Researcher: The starting design is a nanobody against acylphosphatase (acyP) from Lacticaseibacillus paracasei.

Target sequence: MVKLAKQIVVRGRVQGVGFRWATKMIADNLDISGTIENRSDGSVFIQAAGEPLNLAKFVAKVKAGPNPYANVSTYEEQPLEDVPNFRGFQVTG

Starting binder: QVQLVESGGGVVQPGRSLRLSCAASGFTFSRYDMGWYRQAPGKQRELVATISDSGGYTQYADSVKGRFTISRDNSKNTMYLQMNSLKPEDTAVYYCAKSLFYPEPGYMDYWGQGTQVTVSS

Backbone model:
């Protein structure tokens, strides 16, 4: 199965609550590769790639909040046409 | 190895202030959101305050909002909790934590040993 990739922007109670590292744990468990970083406007930016079913599970967990202290109020995604060759799932910023 | 060392606890009268410190080593401190938690006897640990890796975003439990201030100095690998207007209800062991309370099997929490804060007349 060919991997799919998405870029994702989430807003809400997503910075300063351990969101990025909780999301990395979920990604590693689902064999999702990519990156996650805080943006200066308070949002979190994600690039995620993986097997379509696992990517859908990953997206659902991110939308629901990856830990009890996070709250995702807005969720935006766009497909990535080229699937980058990520090395695991990394917190980049 | 990750080490977190809390200090600054003590016994104080209601209405007084304490400042807690958390010295961190064994990891790149500036990459992680950090938090203060507390545990009173017979209760579960509860979140008190969190702070983003840069220090730009903070969150507080409703019970401490307006009285406590979390801060960090990434050049010193240290996080702080300024506790003003202390109440008997604030009596607890206070822990600093590297972020990520995630209740999955195999998930690893990094906590300090804690510092006791007792507020009594």
């Amino acid at each position: 199965m060919v991997k799919l990739a998405k870029q994702i922007v989430v807003r809400g109670r997503v910075q300063g609550v351990g969101f990025r590292w909780a999301t990395k744990m979920i990604a590693d468990n689902l064999d999702i590769s990519g990156t996650i970083e805080n943006r200066s406007d308070g949002s979190v930016f994600i690039q995620a790639a993986g097997e379509p079913l696992n990517l859908a599970k990953f997206v659902a967990k991110v939308k629901a909040g990856p830990n009890p202290y996070a709250n995702v109020s807005t969720y935006e995604e766009q497909p990535l046409e080229d699937v980058p060759n990520f090395r695991g799932f990394q917190v980049t910023g | 190895q990750v080490q977190l060392v809390e200090s600054g606890g003590g016994v104080v009268q209601p209405g007084r202030s304490l400042r807690l410190s958390c010295a961190a080593s064994g990891f790149t401190f500036s990459r992680y959101d950090m938090g203060w938690y507390r545990q009173a006897p017979g209760k579960q640990r509860e979140l008190v305050a969190t702070i983003s890796d840069s220090g730009g975003y903070t969150q507080y439990a409703d019970s401490v909002k307006g009285r406590f201030t979390i801060s960090r100095d990434n050049s010193k690998n240290t996080m702080y909790l300024q506790m003003n207007s202390l109440k008997p209800e604030d009596t607890a062991v206070y822990y600093c934590a590297k972020s990520l309370f995630y209740p999955e099997p195999g998930y690893m929490d990094y906590w300090g040993q804690g510092t006791q804060v007792t507020v009594s007349s």

How does it sit?

Modeller: Every structure and binding effect here is computed, not measured. Numbering is sequential along each chain, with no antibody scheme applied.

The binder's Asp33 in CDR1 and Asp53 in CDR2 both form salt bridges with target Arg20. Its Asp33 and Thr50 hydrogen-bond to the backbone of the target's Gly16–Gly18 loop, while its Arg31 and Tyr32 lie against Trp21 in the following target helix. Framework residues Tyr37 and Leu47 meet target Tyr69, and CDR3 reaches target Met25, Pro66 and Asn67.

Researcher: With that binder as the reference, what does Gln59Ser do in CDR2?

Modeller: It is predicted to be tolerated, with no real change, so Gln59 stays. Glutamine rests against target Arg13, whereas the shorter serine only grazes target Val17. A new contact between binder Tyr102 and target Tyr69 may compensate.

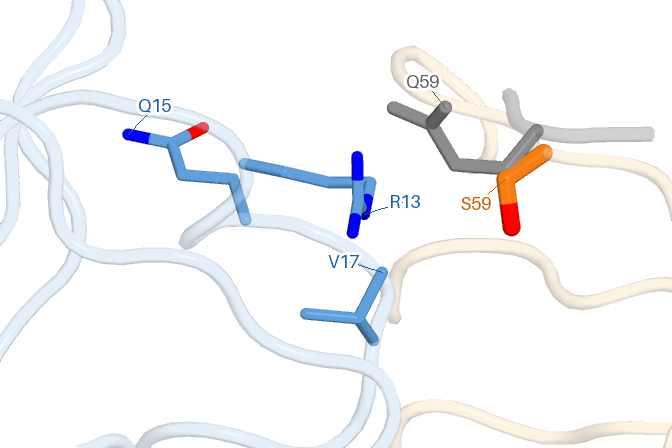
Gln59Ser, with the old side chain gray, the new one orange, and target Arg13, Gln15 and Val17 blue. The close-ups each come from a single predicted structure, whose polar contacts are dashed; only those that persist from model to model count as bonds in the text.

Researcher: And Tyr32Ile in CDR1?

Modeller: Predicted affinity falls. Tyrosine lies against target Trp21, but with isoleucine the binder cannot be placed reliably. A branched aliphatic group may substitute poorly for a flat ring beside the indole.

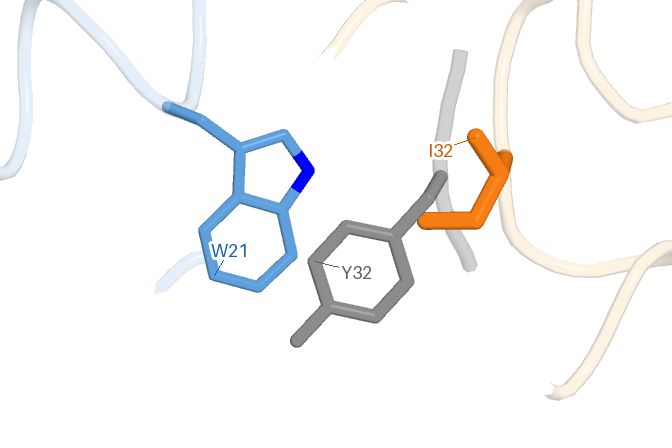
Tyr32Ile beside target Trp21.

Researcher: What about Gln59Glu?

Modeller: That is computed to be unfavorable. An acid might seem a natural partner for target Arg13, which glutamine touches, yet no dependable binding geometry emerges. The contacts leave this loss unexplained.

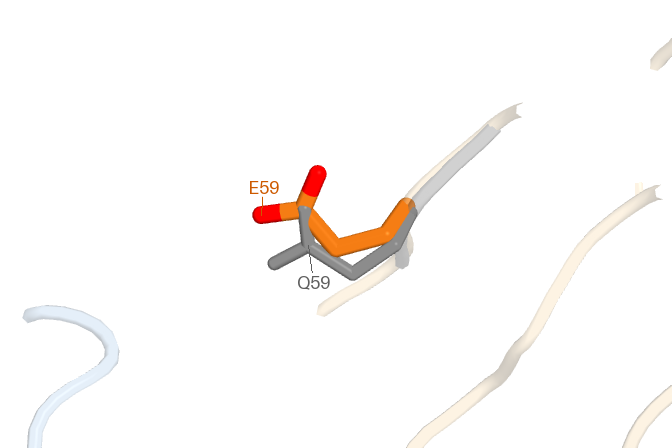
Gln59Glu, with the old binder overlaid on the new pose and no target residue near enough to draw.

Researcher: And Gln59Asn?

Modeller: Predicted affinity rises slightly, and this becomes the reference. Asparagine keeps the neutral amide and the contact with target Arg13 while being one carbon shorter. It may fit a little more neatly, though the contact itself shows no clear difference.

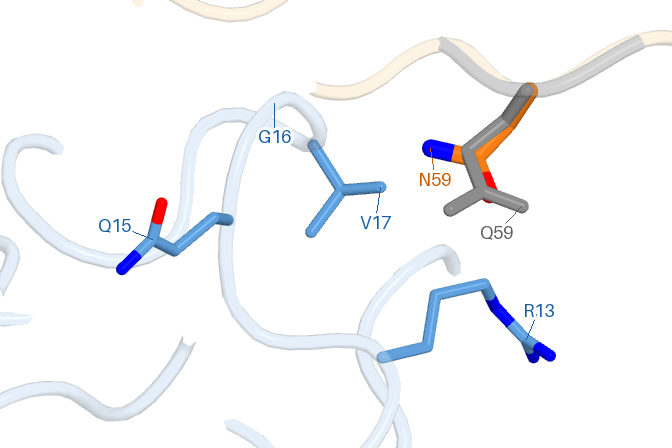
Gln59Asn with target Arg13, Gln15, Gly16 and Val17.

Researcher: How does Asp53Asn fare in CDR2?

Modeller: It brings a large predicted loss. Aspartate pairs with target Arg20, while the asparagine variant has no trustworthy pose. Since the mutation roughly preserves shape, the missing negative charge is the likely cause.

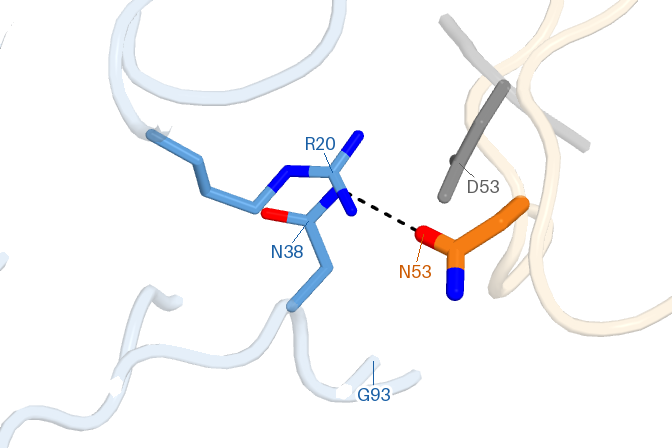
Asp53Asn with target Arg20, Asn38 and Gly93.

Researcher: What about Asp53Glu?

Modeller: Predicted affinity falls sharply here too, so Asp53 stays. Glutamate keeps the charge, but the binder's placement becomes uncertain. Together, the two rounds suggest that the bridge to target Arg20 needs both an acid and aspartate's shorter reach.

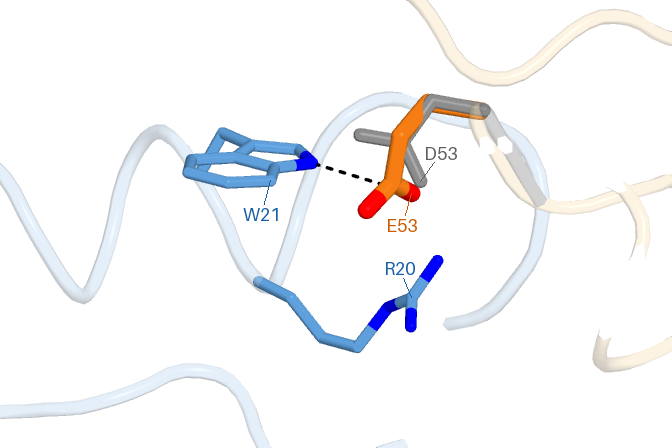
Asp53Glu near target Arg20 and Trp21, with the old binder overlaid on the new pose.

Researcher: What happens with Asp33Asn in CDR1?

Modeller: It is predicted to be severely damaging. In the reference, Asp33 nestles against target Gly16 and Gly18, hydrogen-bonds to the backbone of Val17 and Gly18, and bridges to Arg20. Asparagine yields no reliable pose. A carboxylate can accept backbone hydrogen bonds while pairing with a positive charge, a double role the amide probably cannot fill.

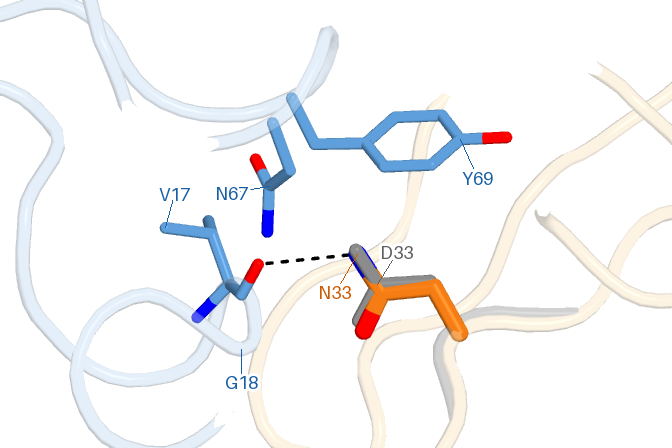
Asp33Asn near target Val17, Gly18, Asn67 and Tyr69, with the old binder overlaid on the new pose.

Researcher: And Thr50His in CDR2?

Modeller: The modelled interface deteriorates badly. Threonine hydrogen-bonds to the backbone of target Gly16, and with histidine the complex has no convincing arrangement. The ring may be too bulky so close to the loop.

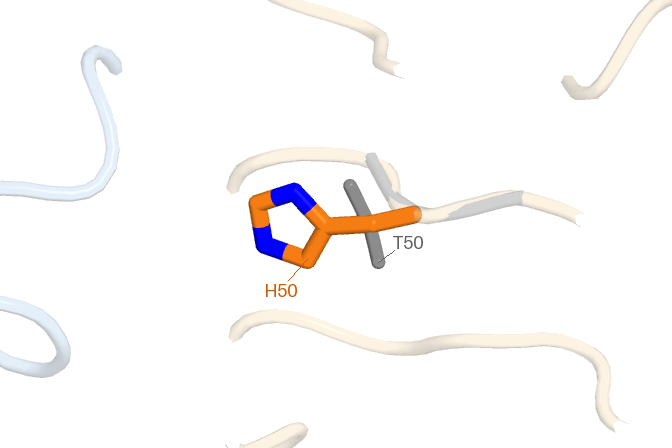
Thr50His, with the old binder overlaid on the new pose and no target residue within drawing range.

Researcher: What about Thr50Ser together with Tyr102Thr in CDR3?

Modeller: The pair is predicted to be advantageous, and both enter the reference. Serine keeps a hydroxyl and the bond to target Gly16, while Thr102 touches target Met25, as Tyr102 does in the preceding reference. Binder Asn59 also gains contact with target Val17. Smaller side chains may let the surfaces settle together, but neither mutation can be credited alone.

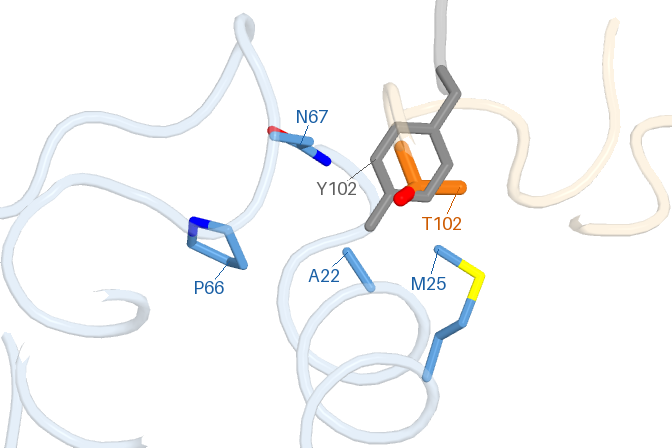
Tyr102Thr with target Ala22, Met25, Pro66 and Asn67.

Researcher: How does Phe101Gln do in CDR3?

Modeller: It gives a predicted loss. Phenylalanine fits against target Val17, Gly18, Asn67 and Tyr69, whereas glutamine merely brushes Asn67, Pro68 and Tyr69. Binder Asn59 also loses target Val17. Gains elsewhere, including a hydrogen bond from binder Tyr37 to target Tyr69, apparently cannot replace a hydrophobic ring spanning two target loops.

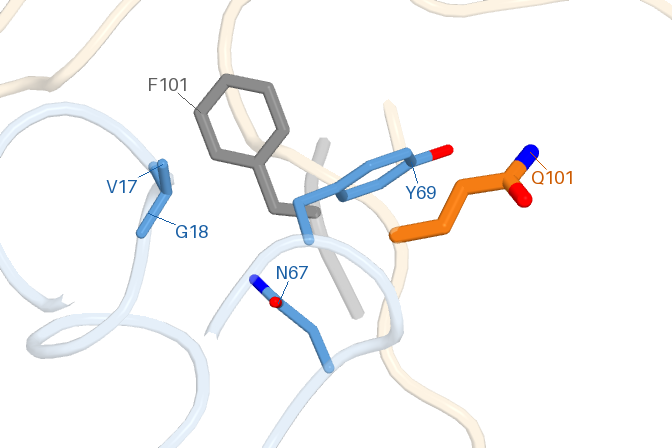
Phe101Gln with target Val17, Gly18, Asn67 and Tyr69.

Researcher: And Ser99Tyr, also in CDR3?

Modeller: This is computed to be unfavorable. Serine hardly reaches target Trp21, while tyrosine presses against it, and binder Tyr57 picks up target Ser40 and Asp41. However, binder Arg31 loses its backbone hydrogen bond to Trp21, and binder Leu47 and Asn59 lose target Tyr69 and Arg13, respectively. Accommodating the ring may shift the binder off these established contacts.

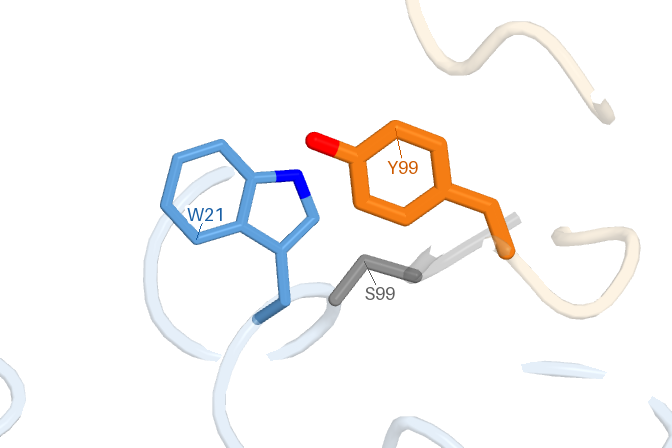
Ser99Tyr beside target Trp21.

Researcher: What about Ser99Trp?

Modeller: Predicted affinity is about unchanged, so the reference keeps serine. In place of serine's faint touch on target Trp21, tryptophan contacts target Val17, Gly18 and Tyr69 and hydrogen-bonds to the Val17 backbone. Binder Asn59 gains a hydrogen bond to target Arg13. Meanwhile, binder Asp33 loses its bond to Val17 and binder Phe101 its contact with Tyr69, so the exchanges plausibly cancel.

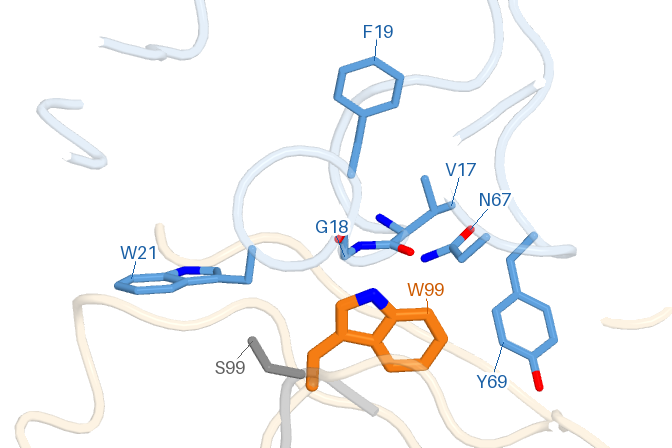
Ser99Trp with target Val17, Gly18, Phe19, Trp21, Asn67 and Tyr69.

Researcher: What do Thr102Tyr and Pro105Lys do together in CDR3?

Modeller: Predicted affinity falls steeply, and neither is kept. In the reference, Thr102 touches target Met25 and Pro105 has no consistent target contact. The double mutant cannot be positioned with confidence. Earlier references carry Tyr102, so losing proline's rigidity or adding lysine's charge is a reasonable suspect, but this round does not separate the mutations.

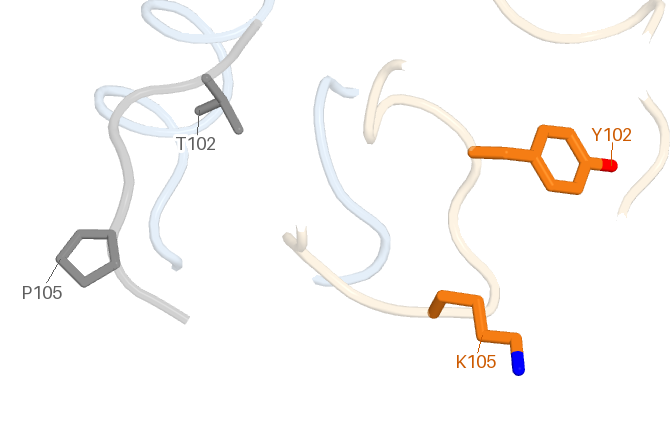
Thr102Tyr and Pro105Lys, with the old binder overlaid on the new pose and no target residue near enough to draw.

Researcher: And Ser99Asp?

Modeller: The modelled interface improves greatly, making this the reference. Aspartate sits against target Trp21, which serine only skims. Binder Tyr37 gains a hydrogen bond to target Tyr69, binder Leu100 meets that same residue, and binder Glu104 reaches target Ile26. Tyrosine at 99 also contacts Trp21, so that alone is no explanation. The short acid may favor a CDR3 shape that seats its neighbors better.

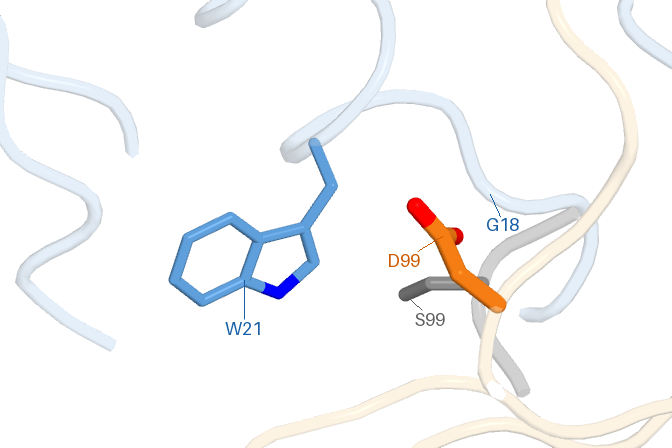
Ser99Asp with target Gly18 and Trp21.

Researcher: What does Tyr32Pro do in CDR1?

Modeller: It causes a large predicted loss. Tyrosine's packing against target Trp21 gives way to glancing contact with Arg20 and Trp21. Binder Arg31, Asp33 and Tyr37 lose hydrogen bonds to target Trp21, Val17 and Tyr69, respectively, although others form, such as binder Asp53 to target Asn38. Proline removes the aromatic ring and restricts the backbone, which probably distorts CDR1.

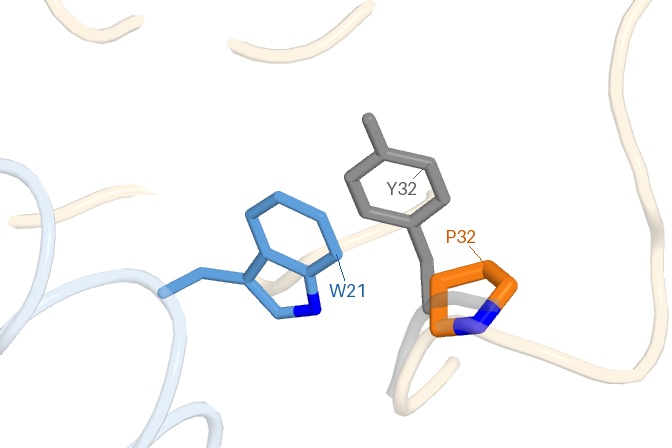
Tyr32Pro beside target Trp21.

Researcher: Which design ranks best overall?

Modeller: The one carrying Thr50Ser, Gln59Asn, Ser99Asp and Tyr102Thr. It shows a large predicted gain over the start, and its interface is modelled with confidence.

Its sequence: QVQLVESGGGVVQPGRSLRLSCAASGFTFSRYDMGWYRQAPGKQRELVASISDSGGYTNYADSVKGRFTISRDNSKNTMYLQMNSLKPEDTAVYYCAKDLFTPEPGYMDYWGQGTQVTVSS

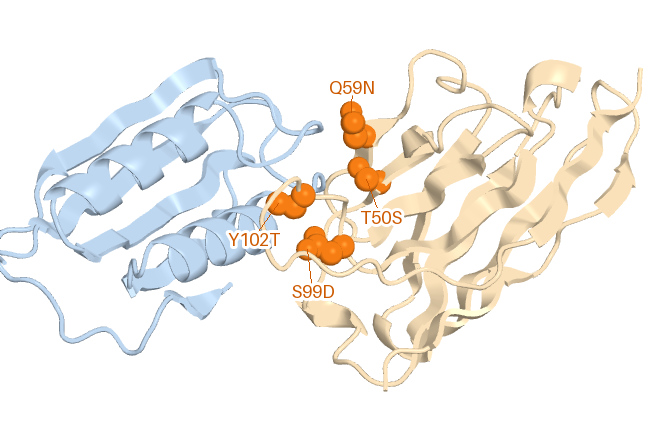
The whole final complex, with the target pale blue, the binder pale orange and side chains that differ from the start as orange spheres.

Researcher: So what does this target want from a binder?

Modeller: The predictions favor aspartates at binder positions 33 and 53 around target Arg20, and a small hydroxyl side chain at 50 for the backbone of target Gly16. They favor aromatic rings at binder 32, against target Trp21, and at binder 101, beside target Tyr69, which the framework also holds. Aspartate is clearly the best residue tried at binder 99, and asparagine has a slight edge at 59. Binder Thr102 is supported only alongside Ser50. In the best design, binder Glu104 also bridges to target Lys61, though no round tests it.

On the binder, the predictions argue against neutralizing Asp33 or Asp53, lengthening Asp53, removing the rings at 32 or 101, or pairing Tyr102 with Lys105. They also disfavor histidine at 50, glutamate at 59 and tyrosine at 99. New contacts appear to help most when the existing hold on the target's glycine loop, Arg20 and Trp21 stays intact.